Designing a minibinder for a Ku70/Ku80 domain

How can one small protein satisfy a surface that mixes oily side chains, charges and an exposed strand edge? That is the problem posed by this target, a Ku70/Ku80 N-terminal alpha/beta domain-containing protein from Pleocyemata. Every structure and verdict here reflects how a structure prediction model sees the interface, and none comes from the bench.

Target sequence: MPPRAKPGEGIVVVLDVGPGVRAGTDTTFFAQSKKCLINILQRKMYAEKCRDMVGLVLCGSNETDNALATDNQYRNIKLLQPPLTVTWDIINRVENISGGRESGDWLDALVVAMDLLHDPDGIRFSNKRIILMTDFSGEFSDDQTTQIIAGLKNHEIELSVM

Starting binder, 94 residues: SLKAEFYIIVGGKIVARVEVEENEDDPDEIIFIIRDADGEVLLELPLPKNTTFIFFDKDGELVVVKPDSDEDDYDDEEKELIADFAKFYKEANN

Here is the predicted structure of the unmutated complex.
Amino acid sequence: MPPRAKPGEGIVVVLDVGPGVRAGTDTTFFAQSKKCLINILQRKMYAEKCRDMVGLVLCGSNETDNALATDNQYRNIKLLQPPLTVTWDIINRVENISGGRESGDWLDALVVAMDLLHDPDGIRFSNKRIILMTDFSGEFSDDQTTQIIAGLKNHEIELSVM
Amino acid sequence: SLKAEFYIIVGGKIVARVEVEENEDDPDEIIFIIRDADGEVLLELPLPKNTTFIFFDKDGELVVVKPDSDEDDYDDEEKELIADFAKFYKEANN
């Protein structure tokens, strides 16, 4: 009987693509974030036997495309990829991201990201992390704060804020 | 008590302030606070104490805050993330 492979880390990157992170003339927070994200993805794709799975959520996209969206909630948040092993497909898609015209609520994006890391039996991921890439320049509401702290603690999700 | 303070700067102007404080009511939490330029609270968000914050100050220096850690308490993934962010910020400032 072959041994089962151990799961890798589950990572969801929330990338702010709204007008706020694109303010300025030359190098923007958005440009820096894309370069950093591409480097993270390339490292995981080339790493020997890497089983890490990376999801990507856009905050401030023109499209609204996520599992939690309603007519008036979770707007301008696009699931680009659920947690999957890294291939050239997602790297190429990140390189071609155009920014959105309206901000997204980064607190809503965190809830979308936490939903993607759902792992009730603990078999999908060895560890869970959300990487939030935003300068906080977009509009947000505080109606999700209780849900966010509860979700992070109960599901043991580590948060890195950049 | 205050663990860290950052400034959100847009177009050379400080438009907001971010603070990280200990949660006196729950030692497993910190409170992430955003204030506007007038000092009014825009957000209070409780977060787990193991949350890591990475930013660049006005002089372009990397600052890393992990409220529940001593120095050298970053795991290998955190160290690599920090190094990547520092690398691409420097390239952008050429």

At the start, the binder's fifth strand pairs with target Leu159 and Val161, its fourth strand covers a hydrophobic patch around target Trp106, and its helix lies along target Gln32 to Lys44. Each replacement is made in the binder, on the best design so far, and judged against that design.

Design 1. What does p.Thr51Phe do in the loop before the fifth strand? Prediction: binding is far weaker, and the starting design stays. Binder Thr51 rests against target Leu159, whereas the phenylalanine version has no reliable docked structure. The ring may be too bulky so near the strand pairing, but there are no contacts to confirm this.

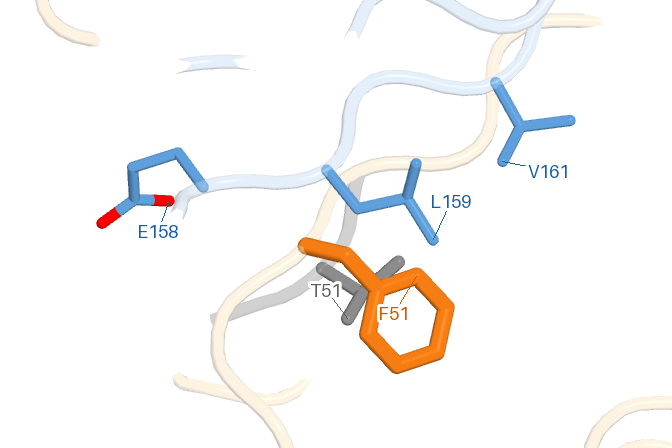
The replacement p.Thr51Phe near target Glu158, Leu159 and Val161, with the old side chain gray, the new one orange and target residues blue. These views use one predicted model apiece and draw its polar contacts as dashes; some don't hold up in repeat predictions, and the text doesn't count them.

Design 2. How does p.Ala16Arg fare in the second strand? Prediction: binding is stronger, and the replacement is kept. Alanine makes no consistent contact, while arginine hydrogen bonds to the backbone of target Phe136 and Gly138. Its length and hydrogen bond donors probably suit this loop's carbonyls. Binder Leu42 also gains contact with target Phe140.

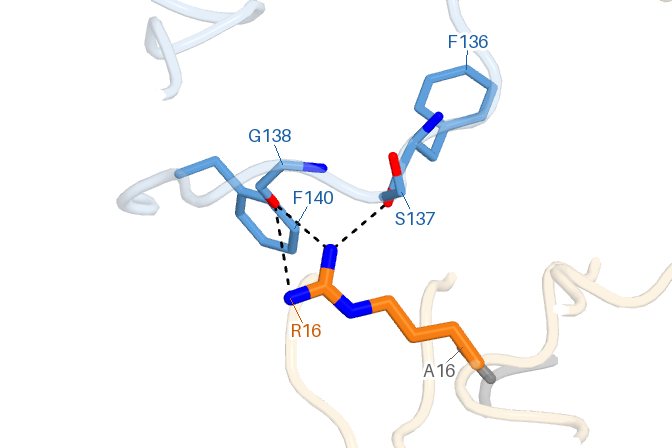
The replacement p.Ala16Arg with target Phe136, Ser137, Gly138 and Phe140.

Design 3. What follows from pairing p.Glu29Asp in the third strand with p.Phe88Thr in the helix? Prediction: the pair is far inferior by the score and is dropped. Asp29 keeps the salt bridge to target Lys153. Thr88 touches target Gln32, Lys35 and Cys36 and hydrogen bonds to Asn39, but lacks the ring that covered the last three. This design alone cannot apportion the loss.

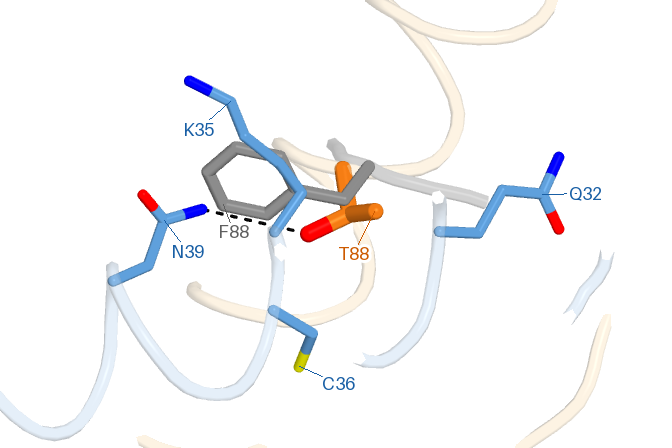
The replacement p.Phe88Thr with target Gln32, Lys35, Cys36 and Asn39.

Design 4. What about p.Ala92Phe, near the end of the helix? Prediction: binding is weaker, so alanine stays. Ala92 has no persistent contact in the best design so far, and the ring reaches target Thr28, Phe29 and Gln32. These added contacts do not explain the decline.

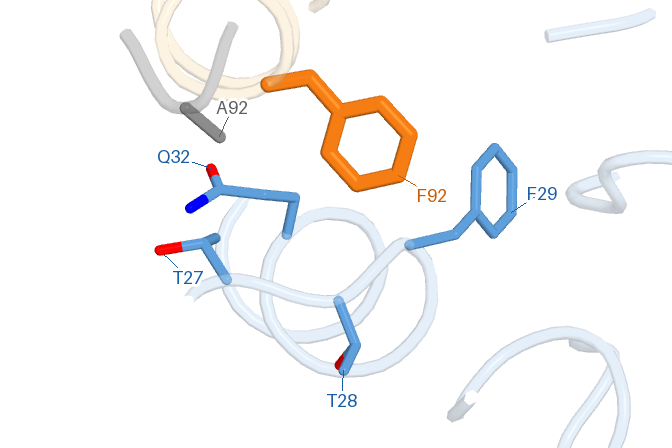
The replacement p.Ala92Phe with target Thr27, Thr28, Phe29 and Gln32.

Design 5. How does p.Phe88Met compare? Prediction: binding is much weaker, and phenylalanine stays. Methionine touches target Gln32 and Cys36 but gives up Lys35 and Asn39, and binder Asp84 loses its hydrogen bond to target Asn39. A broad, rigid ring seems to fit this helix face better than a flexible chain.

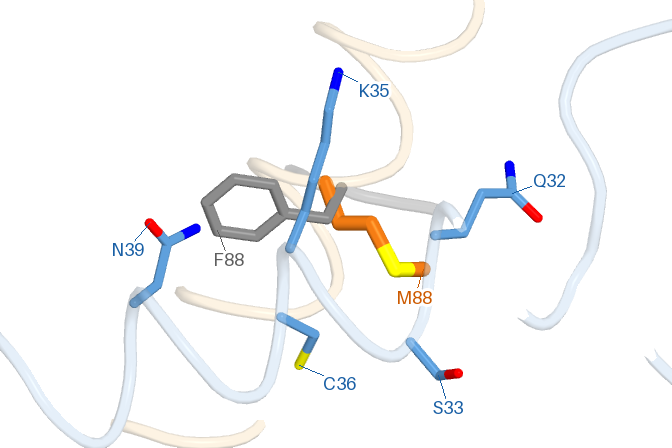
The replacement p.Phe88Met with target Gln32, Ser33, Lys35, Cys36 and Asn39.

Design 6. What does p.Glu29Asp do alone? Prediction: binding is essentially unchanged, and the replacement is not adopted. The shorter acid still touches target Ile149 and pairs with Lys153. This points to Thr88 as the likely liability in design 3.

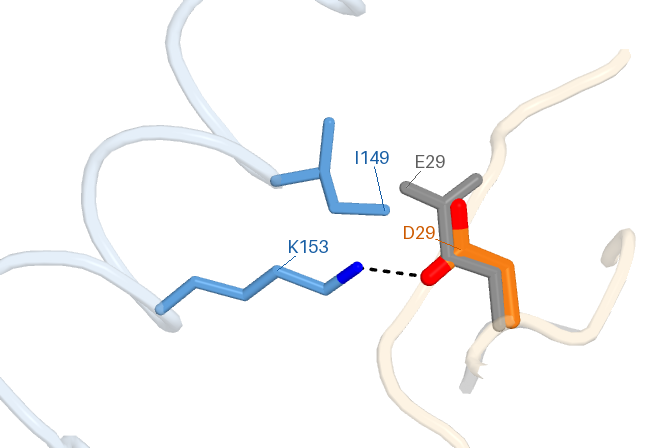
The replacement p.Glu29Asp with target Ile149 and Lys153.

Design 7. Where does p.Leu81Met, in the helix, leave the interface? Prediction: the design is inferior by the score and is set aside. Leucine touches target Ile40 and Ile131, methionine only Ile131. The branched side chain may fill the space between them better.

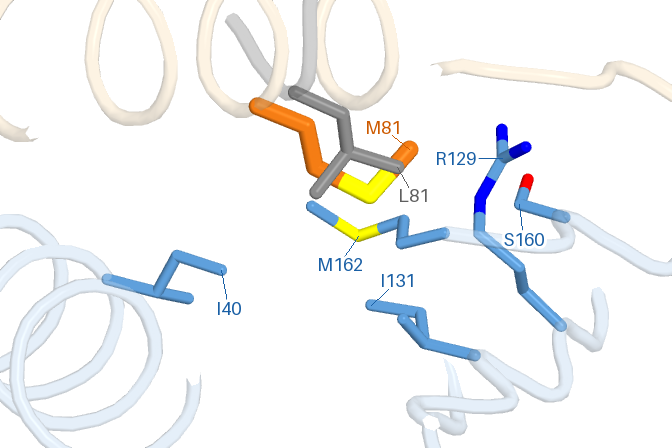
The replacement p.Leu81Met with target Ile40, Arg129, Ile131, Ser160 and Met162.

Design 8. What happens when p.Glu29Ala removes a charge? Prediction: binding is about the same, and glutamate stays. Alanine only grazes target Ile149 and cannot pair with Lys153, which binder Pro48 now touches. The salt bridge apparently adds little, perhaps because water competes for both charges.

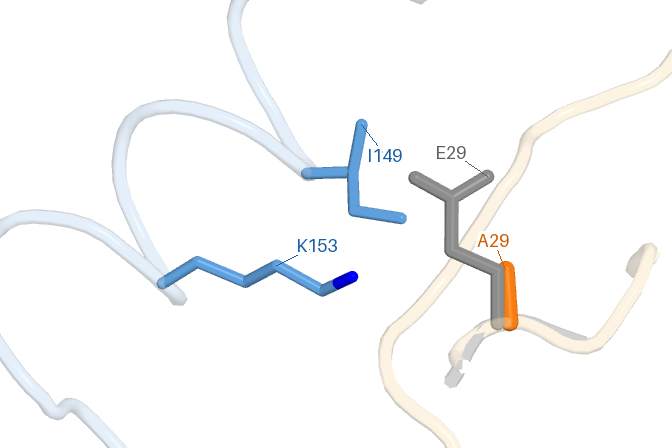
The replacement p.Glu29Ala with target Ile149 and Lys153.

Design 9. What comes of p.Phe85Arg in the helix? Prediction: the design is superior by the score and becomes the best so far. Phenylalanine touches only target Met162. Arginine keeps that contact, reaches Phe29 and hydrogen bonds to Gln32. Its hydrocarbon stem and polar tip plausibly suit this mixed surface.

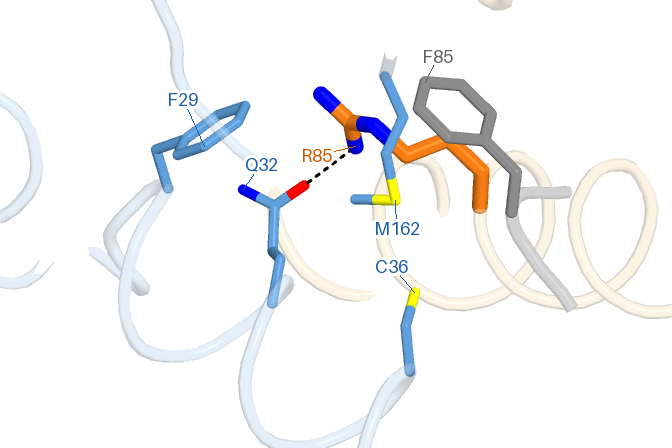
The replacement p.Phe85Arg with target Phe29, Gln32, Cys36 and Met162.

Design 10. Does p.Ile30Val in the third strand matter? Prediction: binding hardly changes, and isoleucine stays. Neither side chain makes lasting contact with the target, which may be why removing one carbon has so little effect.

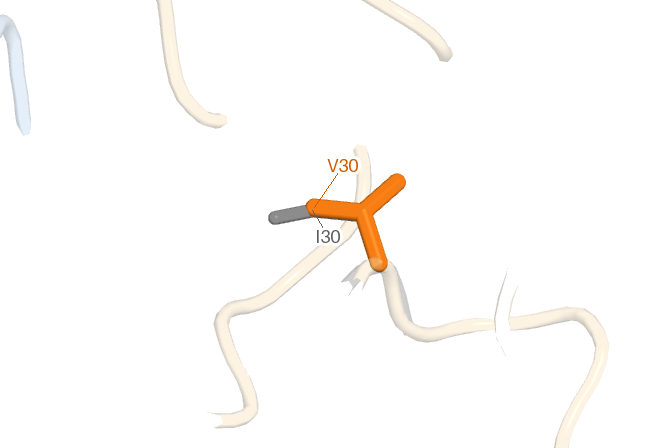
The replacement p.Ile30Val, with no target residue near enough to draw.

Design 11. How does p.Ala92Phe behave with binder Arg85 present? Prediction: binding is weaker, and the replacement is dropped. Alanine now touches target Thr27 and Gln32. The ring adds Lys35, but binder Phe88 loses target Gln32 and binder Leu45 loses target Ile148. The extra bulk may disturb packing elsewhere.

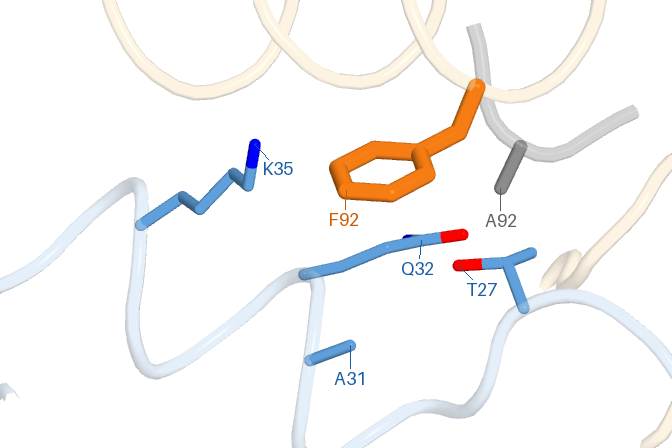
The replacement p.Ala92Phe with target Thr27, Ala31, Gln32 and Lys35.

Design 12. What is the effect of p.Arg85Met? Prediction: binding is far weaker, so arginine stays. Like the original phenylalanine, methionine touches target Met162 without reaching Phe29 or hydrogen bonding to Gln32. A hydrophobic side chain alone seems to meet only part of this site's needs.

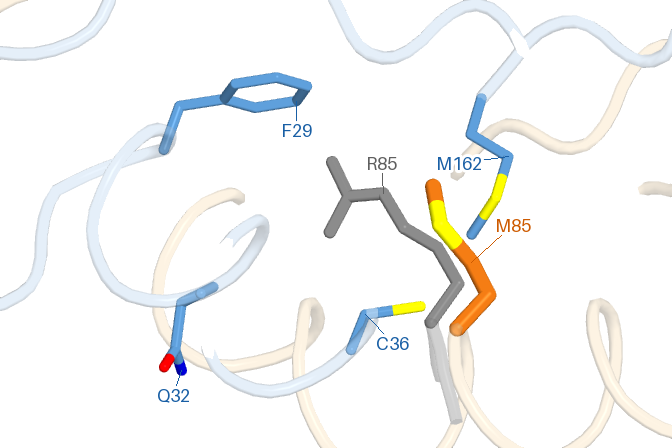
The replacement p.Arg85Met with target Phe29, Gln32, Cys36 and Met162.

Design 13. What if p.Asp84Arg reverses a charge on the helix? Prediction: the design is greatly inferior by the score and is discarded. Aspartate hydrogen bonds to target Asn39 and forms a salt bridge with Arg43. Arginine holds no contact, and binder Ala92 also leaves the target. Repulsion from target Arg43 is a plausible cause.

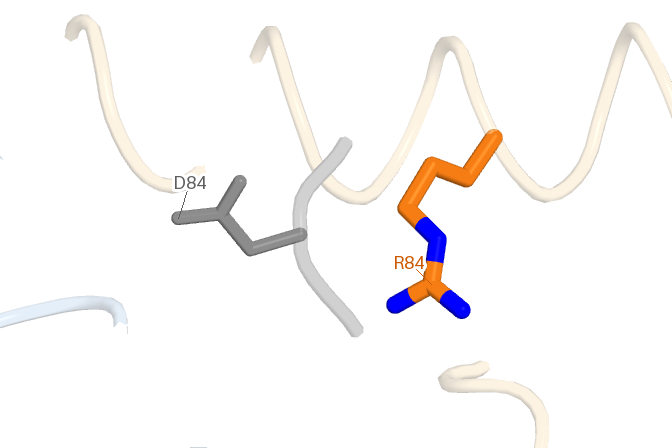
The replacement p.Asp84Arg, with the old binder overlaid on the new pose and no target residue near enough to draw.

Design 14. How does the complex respond to p.Arg85Pro? Prediction: binding is much weaker, and arginine again stays. Proline loses all of arginine's contacts and the binder shifts, taking its Ile34 and Leu42 off target Phe140. Proline has no backbone hydrogen to donate, so it may also distort the helix.

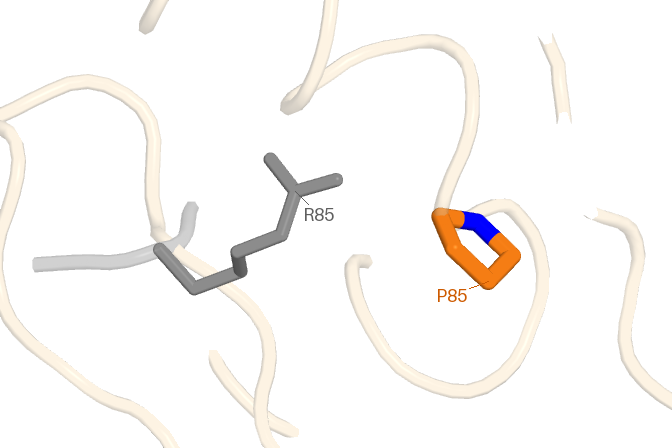
The replacement p.Arg85Pro, with the old binder overlaid on the new pose and no target residue near enough to draw.

Design 15. What does p.Glu77Gln do early in the helix? Prediction: the two designs are about level by the score, and glutamate stays. Glutamate forms a salt bridge with target Lys44 but sits near the acidic target residues Glu9 and Asp52. Glutamine hydrogen bonds to Lys44, still touches Arg129 and adds Ile131. Lost attraction and relieved repulsion may cancel.

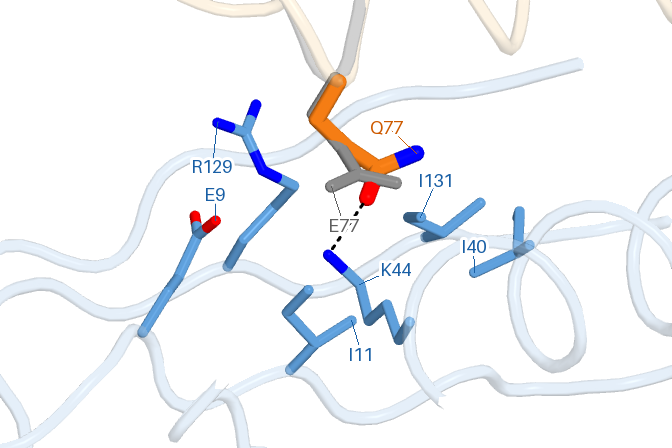
The replacement p.Glu77Gln with target Glu9, Ile11, Ile40, Lys44, Arg129 and Ile131.

Design 16. What results from p.Glu29Asp together with p.Glu77Phe? Prediction: binding is stronger, and both replacements are carried forward. Asp29 retains target Ile149 and Lys153. Phe77 trades glutamate's charge interactions for packing against target Ile11, Ile40, Lys44, Arg129 and Ile131. Since Asp29 alone was neutral earlier, filling this largely hydrophobic pocket probably explains the gain, though Phe77 is not tested alone.

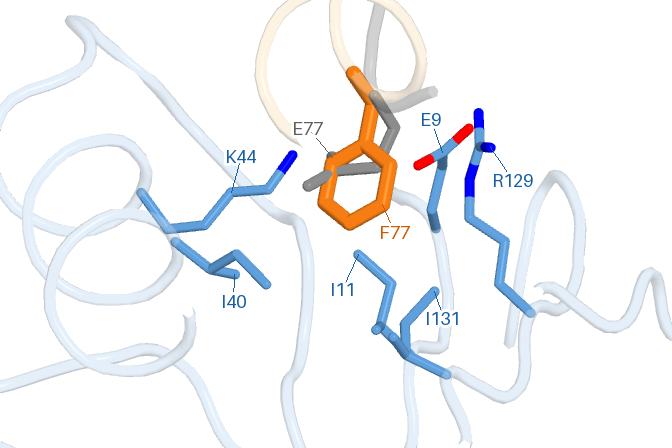
The replacement p.Glu77Phe with target Glu9, Ile11, Ile40, Lys44, Arg129 and Ile131.

Design 17. How does p.Val10Lys in the first strand combine with p.Ala92Phe? Prediction: binding is roughly unchanged, and neither is kept. Valine touches target Ala23, whereas lysine hydrogen bonds to the backbone of Gly20 and pairs with Asp135. Phe92 gives up target Thr27, keeps Gln32 and adds Thr28, Ala31 and Lys35. Lysine might offset a cost of the ring, but their effects are not separated here.

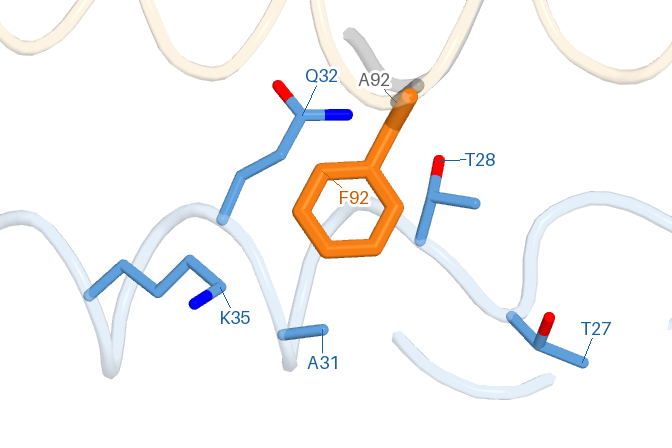
The replacement p.Ala92Phe with target Thr27, Thr28, Ala31, Gln32 and Lys35.

The best overall is design 16, carrying p.Ala16Arg, p.Glu29Asp, p.Glu77Phe and p.Phe85Arg. Its interface is confidently modelled, and its predicted binding is far stronger than the starting binder's.

Final sequence: SLKAEFYIIVGGKIVRRVEVEENEDDPDDIIFIIRDADGEVLLELPLPKNTTFIFFDKDGELVVVKPDSDEDDYDDFEKELIADRAKFYKEANN

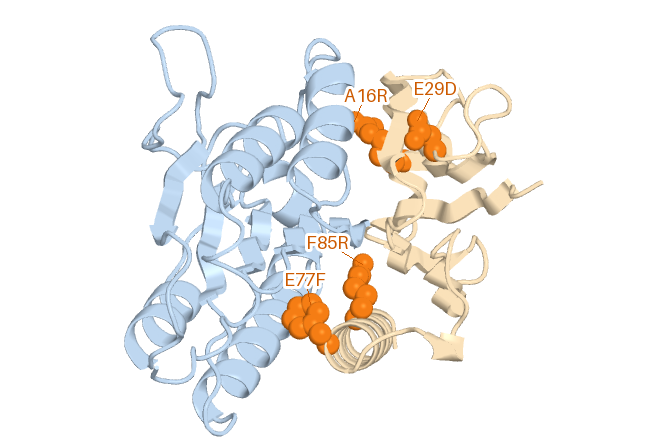
The final complex, with the target pale blue, the binder pale orange and the side chains that differ from the start as orange spheres.

What does this target want? The predictions favor a binder helix with an aromatic ring at 77 in the pocket by target Ile11, leucine at 81, an acid at 84 facing target Asn39 and Arg43, arginine at 85 reaching target Gln32, and phenylalanine at 88 over target Lys35 and Cys36. They also favor arginine at binder position 16, donating hydrogen bonds to the target's Phe136 loop. Binder Thr52 and Ile54 supply the strand pairing, and Leu43 and Leu45 cover target Trp106 and Leu107, though none of these four is varied. Binder positions 29 and 30 tolerate the changes tried. The predictions advise against phenylalanine at binder position 51 or as a lone change at 92, a positive charge at 84, proline at 85, threonine at 88, and methionine at 81, 85 or 88.